User: The target is a DUF1007 family protein from the Telluria group. What site does my 78-residue minibinder face?

Target sequence: MLRRFRKAALVAALFPVAAAAHNYHMGLADIGYNAATGNTEIVHTYTAHDVEALLTNLYGRQFDLGMEEDQEALRRYLDKRFVLTVDGRHLPLQWVGMKASADTITVFQQIDRTALPAGAVLKNGVLTDFLPAQINTVNVGGSAGRATVTLTFTAAQGEQRLP

Starting binder: SQEEYQKELDELHKRARKEAAKFKKKLLEIADKAEEEGKSFSEFMKLVEKEQEKFVENVVLKAMKELMEIVKKYQQQQ

A model of the two together, with the target as the first chain:
Amino acid sequence: MLRRFRKAALVAALFPVAAAAHNYHMGLADIGYNAATGNTEIVHTYTAHDVEALLTNLYGRQFDLGMEEDQEALRRYLDKRFVLTVDGRHLPLQWVGMKASADTITVFQQIDRTALPAGAVLKNGVLTDFLPAQINTVNVGGSAGRATVTLTFTAAQGEQRLP
Amino acid sequence: SQEEYQKELDELHKRARKEAAKFKKKLLEIADKAEEEGKSFSEFMKLVEKEQEKFVENVVLKAMKELMEIVKKYQQQQ
Repeated sequence: MLRRFRKAALVAALFPVAAAAHNYHMGLADIGYNAATGNTEIVHTYTAHDVEALLTNLYGRQFDLGMEEDQEALRRYLDKRFVLTVDGRHLPLQWVGMKASADTITVFQQIDRTALPAGAVLKNGVLTDFLPAQINTVNVGGSAGRATVTLTFTAAQGEQRLP
Repeated sequence: SQEEYQKELDELHKRARKEAAKFKKKLLEIADKAEEEGKSFSEFMKLVEKEQEKFVENVVLKAMKELMEIVKKYQQQQ
């Protein structure tokens, strides 16, 4: 019998970091392979106030990320600031959706039916153009017995090769 | 030096990952016990939220503060 509470517990394990990040200029991305779908899944977490302030600064108007058209502005921003390349070629990330709360923005992306290749290069400059003190942490889940790797990105170091 | 910076980051990340694994295991234990005891989903989620609050206060905020201190420390060496 599938235990329904276990699935909810696994989801809940991801969110405490998101809730704490609003007091710090910090971002989180978790990159993992979902064997059931064959997709690489990416879950981003940022401070809602920081994201809205960024977009207001960039576009000169107030943003409400509960509105679909305002979410599109964030999608375009992320497409430029969170970029995977393999052998010099852009690896496109599919937008799945996002959730906005009072404190946090959670973004969901995926790479359809693809495990993350070794040696990919990640650019992560999310919010560092607006907030020089922003620190972005990326957890890359291992596959086939490989350990999870955690990388730290800053304004001074916004691009790293994934192991 | 860059080598010292990476070493401090790696040590912090290893500790944080260990604590996150403990937290995940604790949530799964809460889930199993709540289901065995026939608790409602609402009762179960209250237990989860309480454990999440402990993890934020005891682990996450401390780790974020340590990360900021490491980054700041090595920026001063430029």

Model: Its two helices lie against a largely hydrophobic helical stretch of the target, from Phe5 to Tyr24, and reach Met26 and strands carrying Ile135, Thr150 and Thr152. All structures and binding verdicts here are computed, not measured.

User: Is A34W/E36Q an improvement over the starting design?

Model: No, it's predicted to be on par. Tryptophan rests against target Phe5 as alanine does, and binder position 36 has no lasting contact either way. The extra bulk brings no evident benefit, so the start remains the current lead.

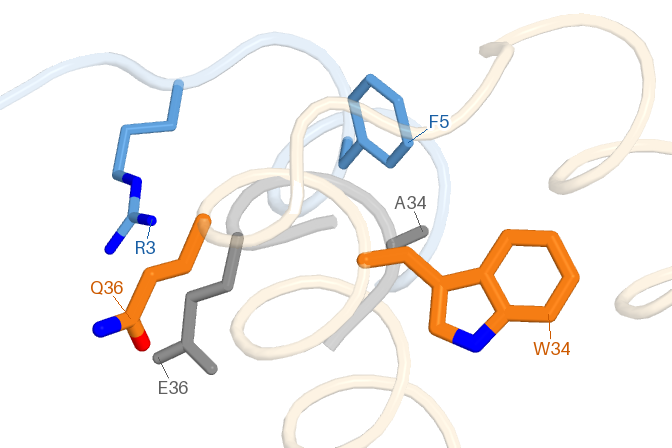
A34W/E36Q is shown near target Arg3 and Phe5, with old side chains gray, new ones orange and target residues blue. Throughout, dashed lines are the polar contacts of just the one model drawn; the text counts only contacts that most of the models share.

User: Is H13N/R17D likely to make the binder stickier?

Model: No, it's predicted to be less sticky. In the first helix, binder His13 and Arg17 hydrogen-bond to target Thr152 and Thr150, respectively. Shorter side chains may not reach that strand, though the mutant cannot be placed reliably enough to tell.

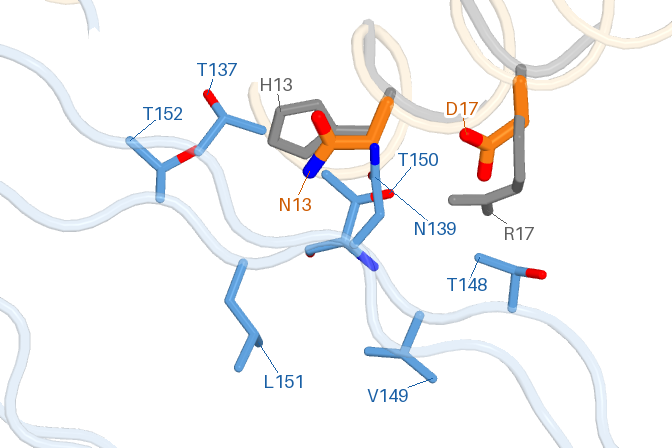
H13N/R17D is overlaid on the current lead's pose, beside target Thr150 and Thr152.

User: Would L28P/F44I give a stronger or weaker binder in the model?

Model: Weaker, as modelled, with no dependable placement. Binder Leu28 normally meets target Arg6 and Leu10, while binder Phe44 covers Phe5, Ala8 and Ala9. Proline could disturb the first helix and isoleucine could leave a gap, but their effects aren't separated.

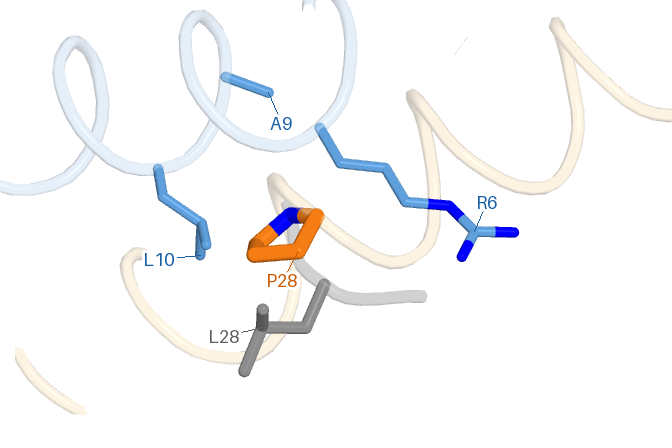
L28P is shown with target Arg6, Ala9 and Leu10.

User: Label A31M as gain, loss or neutral for binding.

Model: A predicted loss. Binder Ala31 sits against target Phe5 and Arg6. The mutant's arrangement is uncertain, but a plausible reading is that this spot fits a methyl group and lacks room for methionine.

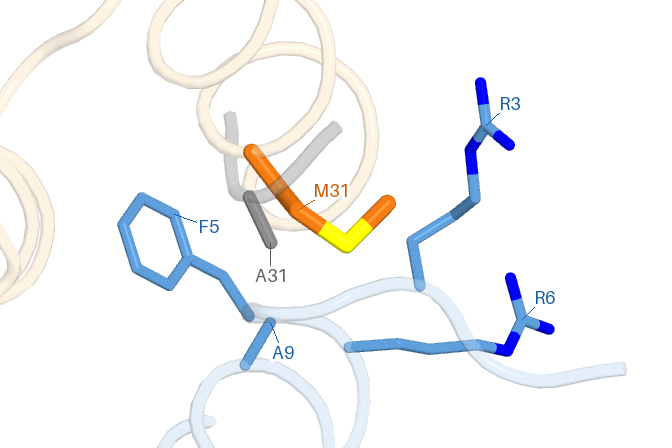
A31M is shown among target Arg3, Phe5, Arg6 and Ala9.

User: What's your verdict on H13T: a help, a hindrance or neither?

Model: A hindrance, by prediction. Binder His13 lies against target Thr150 and hydrogen-bonds to Thr152. Threonine is shorter and less comfortable in a helix, which may explain why no convincing complex emerges.

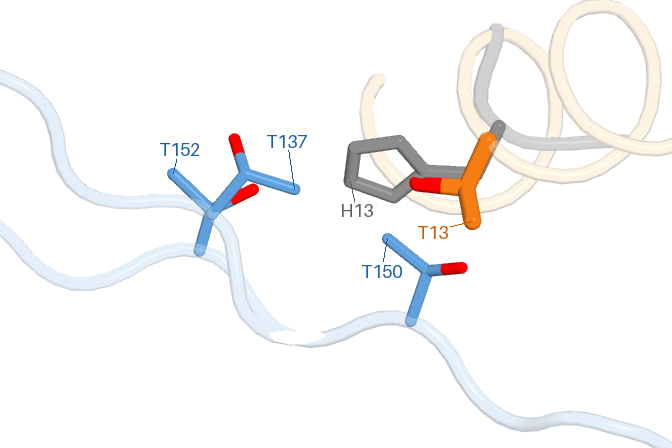
H13T is superimposed on the current lead's pose, near target Thr137, Thr150 and Thr152.

User: Does E35Q/E36M improve on the current lead?

Model: No, predicted binding is about level. Binder Gln35 keeps glutamate's contact with target Phe5 and adds Leu2, while position 36 still has no regular partner. Binder Asp32 stops packing against target Arg6, perhaps offsetting the additions. Neither edit is kept.

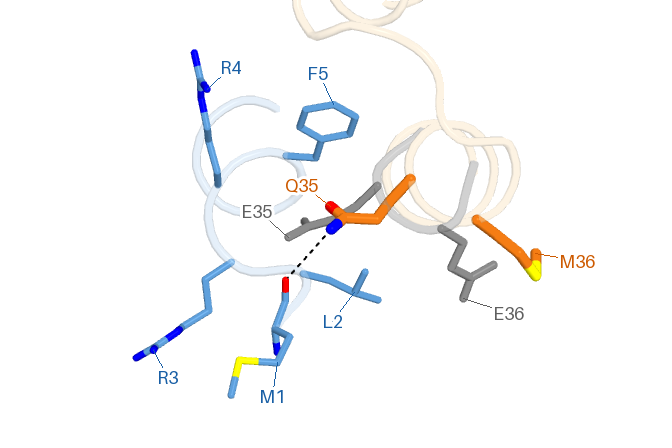
E35Q/E36M is shown beside target Met1 through Phe5.

User: Should I expect Q52R/L67Y to be stickier?

Model: No, expect it to be less sticky. In the second helix, binder Gln52 hydrogen-bonds to the backbone of target Ala12, and binder Leu67 nestles against Met26 and Ile135. Both replacements are larger and might crowd these spots, but their contacts are unresolved.

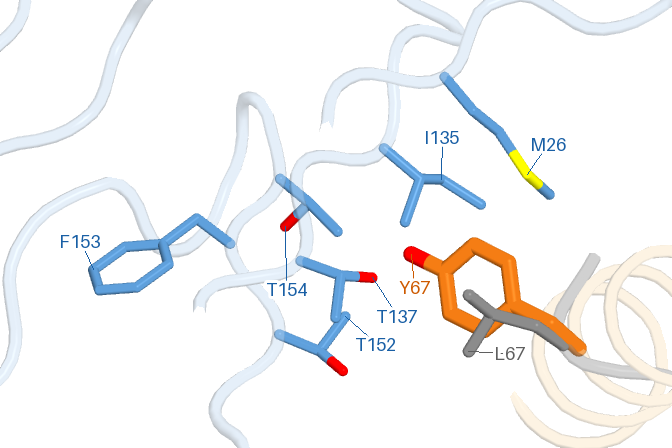
L67Y is laid onto the current lead's pose, near target Met26, Ile135 and Thr137.

User: Would you call R17F/L67H stronger or weaker?

Model: Weaker in the prediction, without a trustworthy pose. Phenylalanine cannot make binder Arg17's hydrogen bond to target Thr150, and histidine brings polarity where leucine meets the greasy target Met26 and Ile135. Either could be responsible.

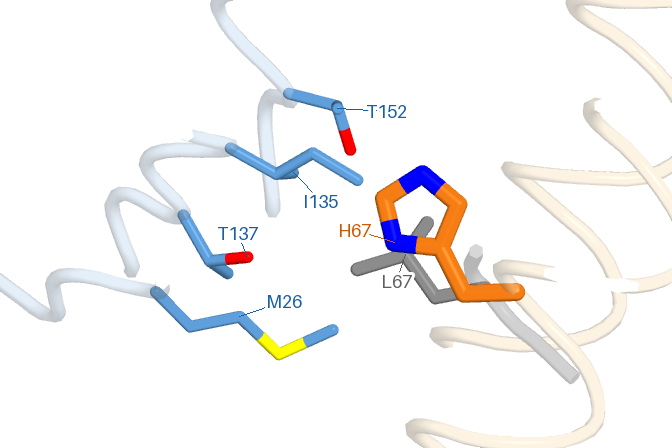
L67H is overlaid on the current lead's pose, beside target Met26 and Ile135.

User: Is F23L/V56I/K62P/M64F a gain, a loss or neutral?

Model: A computed gain, and it becomes the current lead. Binder Phe64 keeps methionine's contacts with target Ala20, Tyr24 and Met26 and adds Ala21, suggesting that a broad ring suits this patch. Binder Leu23 still meets target Ala13 and Pro16, and Ile56 still meets Pro16, now joined by binder Val60. Position 62 stays out of steady contact. No single edit can take the credit.

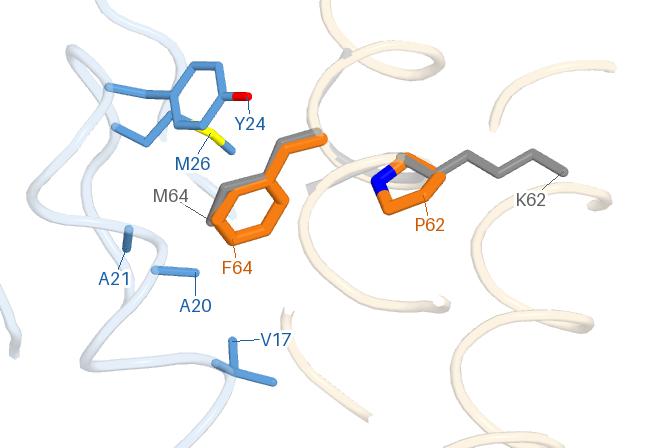
M64F/K62P is shown with target Val17, Ala20, Ala21, Tyr24 and Met26.

User: Does A16H/K24A/A63Y help, hinder or do neither?

Model: It helps predicted binding, and all three edits carry forward. Binder positions 16 and 63, previously unengaged, now graze the target: His16 at Val17, and Tyr63 at Thr137 and Thr150. Binder Ala24 gives up lysine's contact with target Leu10 and only brushes Ala13. Such faint contacts don't explain the gain.

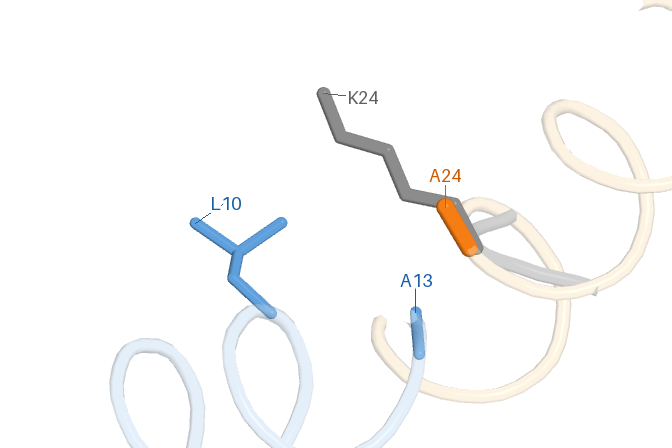
K24A is shown near target Leu10 and Ala13.

User: Is L61P/M68I an improvement over the current lead?

Model: Yes, a predicted improvement, so it takes over. Binder Ile68 meets target Met26 and Ile135, where methionine meets Tyr24 and Ile135. Binder Pro61 only skims Tyr24, which leucine leans on, and binder Arg17 loses its hydrogen bond to Thr150. Branched isoleucine may fit the hydrophobic patch better, but the contacts give no clear explanation.

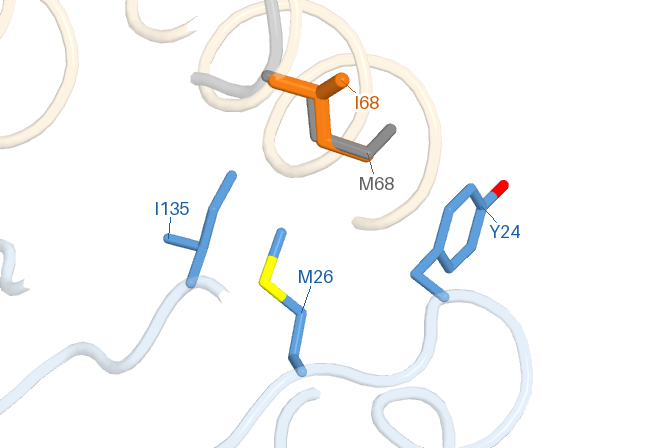
M68I is shown with target Tyr24, Met26 and Ile135.

User: Is Y74H likely to make the binder stickier?

Model: Yes, it's modelled as stickier and is kept. Neither tyrosine nor histidine at binder position 74 holds a contact with the target, so the interface doesn't reveal why.

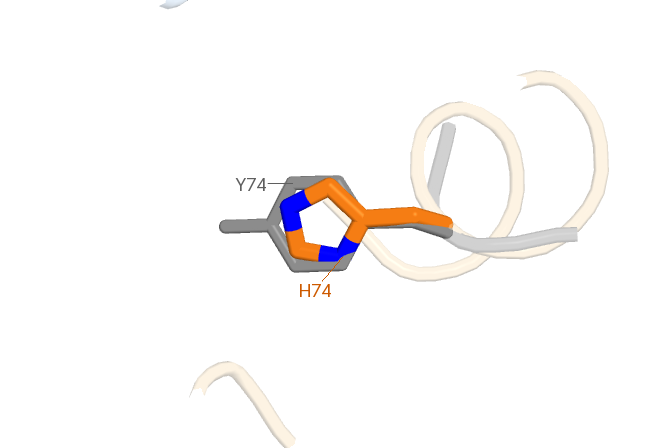
Y74H is shown with no target residue close enough to draw.

User: With L9I/I56V, is the result stronger or weaker?

Model: Much weaker, according to the prediction. Binder Leu9 rests on target Thr152, which isoleucine scarcely reaches. Binder Val56 still meets target Pro16, with one carbon fewer, and binder Lys65 loses contact with Tyr24. Looser packing may contribute, though these modest shifts don't fully explain so large a drop. The current lead stays.

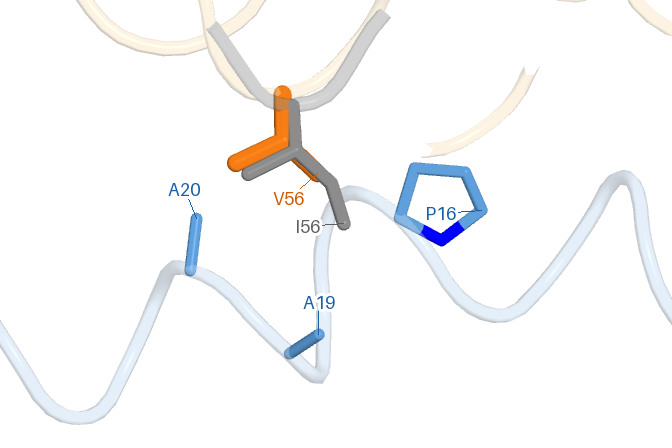
I56V is shown beside target Pro16, Ala19 and Ala20.

User: How would you label P61N/F64Y: gain, loss or neutral?

Model: A predicted gain, making it the current lead. Binder Asn61 lies against target Tyr24 and hydrogen-bonds to it, replacing proline's glancing touch. Binder Tyr64 keeps the ring contacts with target Ala20, Ala21, Tyr24 and Met26, and trades packing on Val17 for a hydrogen bond to its backbone. Both edits seem to put polar groups where partners are available, and either may drive the gain.

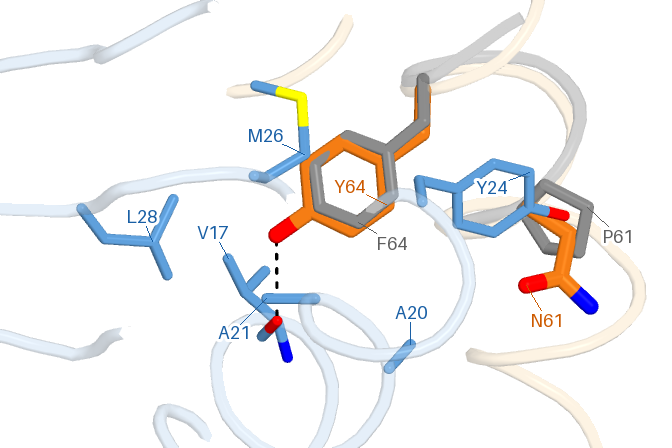
F64Y/P61N is shown with target Val17, Ala20, Ala21, Tyr24 and Met26.

User: And your verdict on L28P/D32S/E35Q/K65R: help, hindrance or neither?

Model: A predicted hindrance, so it isn't kept. Binder Pro28 touches target Ala9 instead of Arg6 and Leu10, and Ser32 loses aspartate's salt bridge to Arg6. Binder Gln35 meets only target Leu2, whereas the current lead's Glu35 hydrogen-bonds to the backbone of Arg3, Arg4 and Phe5. Binder Arg65 adds a hydrogen bond to lysine's contact with Tyr24, apparently too little to compensate.

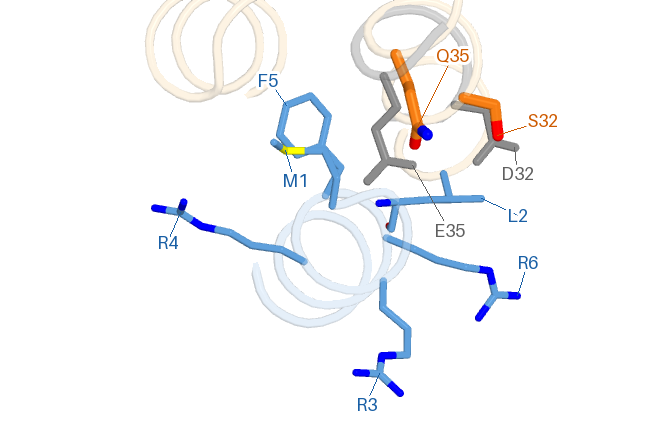
E35Q/D32S is shown beside target Met1 through Arg6.

User: Which design comes out best overall?

Model: The one completed by P61N/F64Y, which is predicted to bind far better than the start, with a confidently modelled interface. It carries A16H/F23L/K24A/V56I/L61N/K62P/A63Y/M64Y/M68I/Y74H.

Final sequence: SQEEYQKELDELHKRHRKEAAKLAKKLLEIADKAEEEGKSFSEFMKLVEKEQEKFIENVVNPYYKELIEIVKKHQQQQ

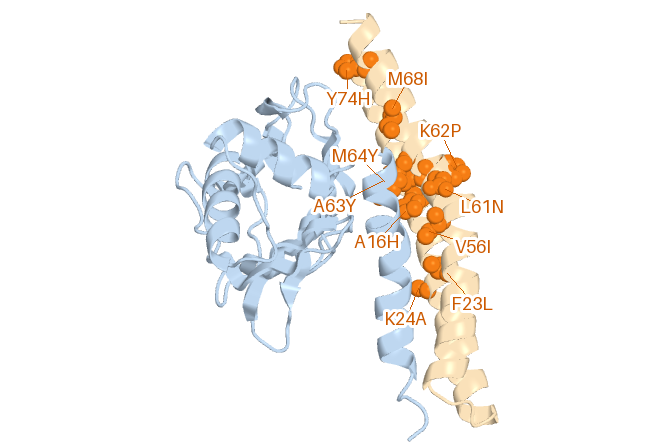
The whole final complex is shown with the target pale blue, the binder pale orange and side chains that differ from the start as orange spheres.

User: What does this target want from a binder?

Model: The predictions favor a hydrophobic face along the target's helical stretch: binder Phe41 and Phe44 at target Phe5, leucines 23, 27 and 28 along Arg6 to Ala13, and Phe55, Ile56 and Val60 around Pro16. Further along, they favor an aromatic ring at binder position 64, and aliphatic side chains at 67, 68 and 71 against target Ile135.

They also favor polar anchors: binder Asp32 and Glu35 at the target's arginine-rich beginning, binder Asn61 and Tyr64 bonding to Tyr24 and the Val17 backbone, and binder His13 and Arg17, beside Leu9, on the threonine-bearing strand.

Single edits argue against enlarging binder Ala31 to methionine or shortening His13 to threonine. Combined edits suggest, less firmly, avoiding proline at 28, polar rings at 67, loss of the acidic pair, and L9I together with I56V.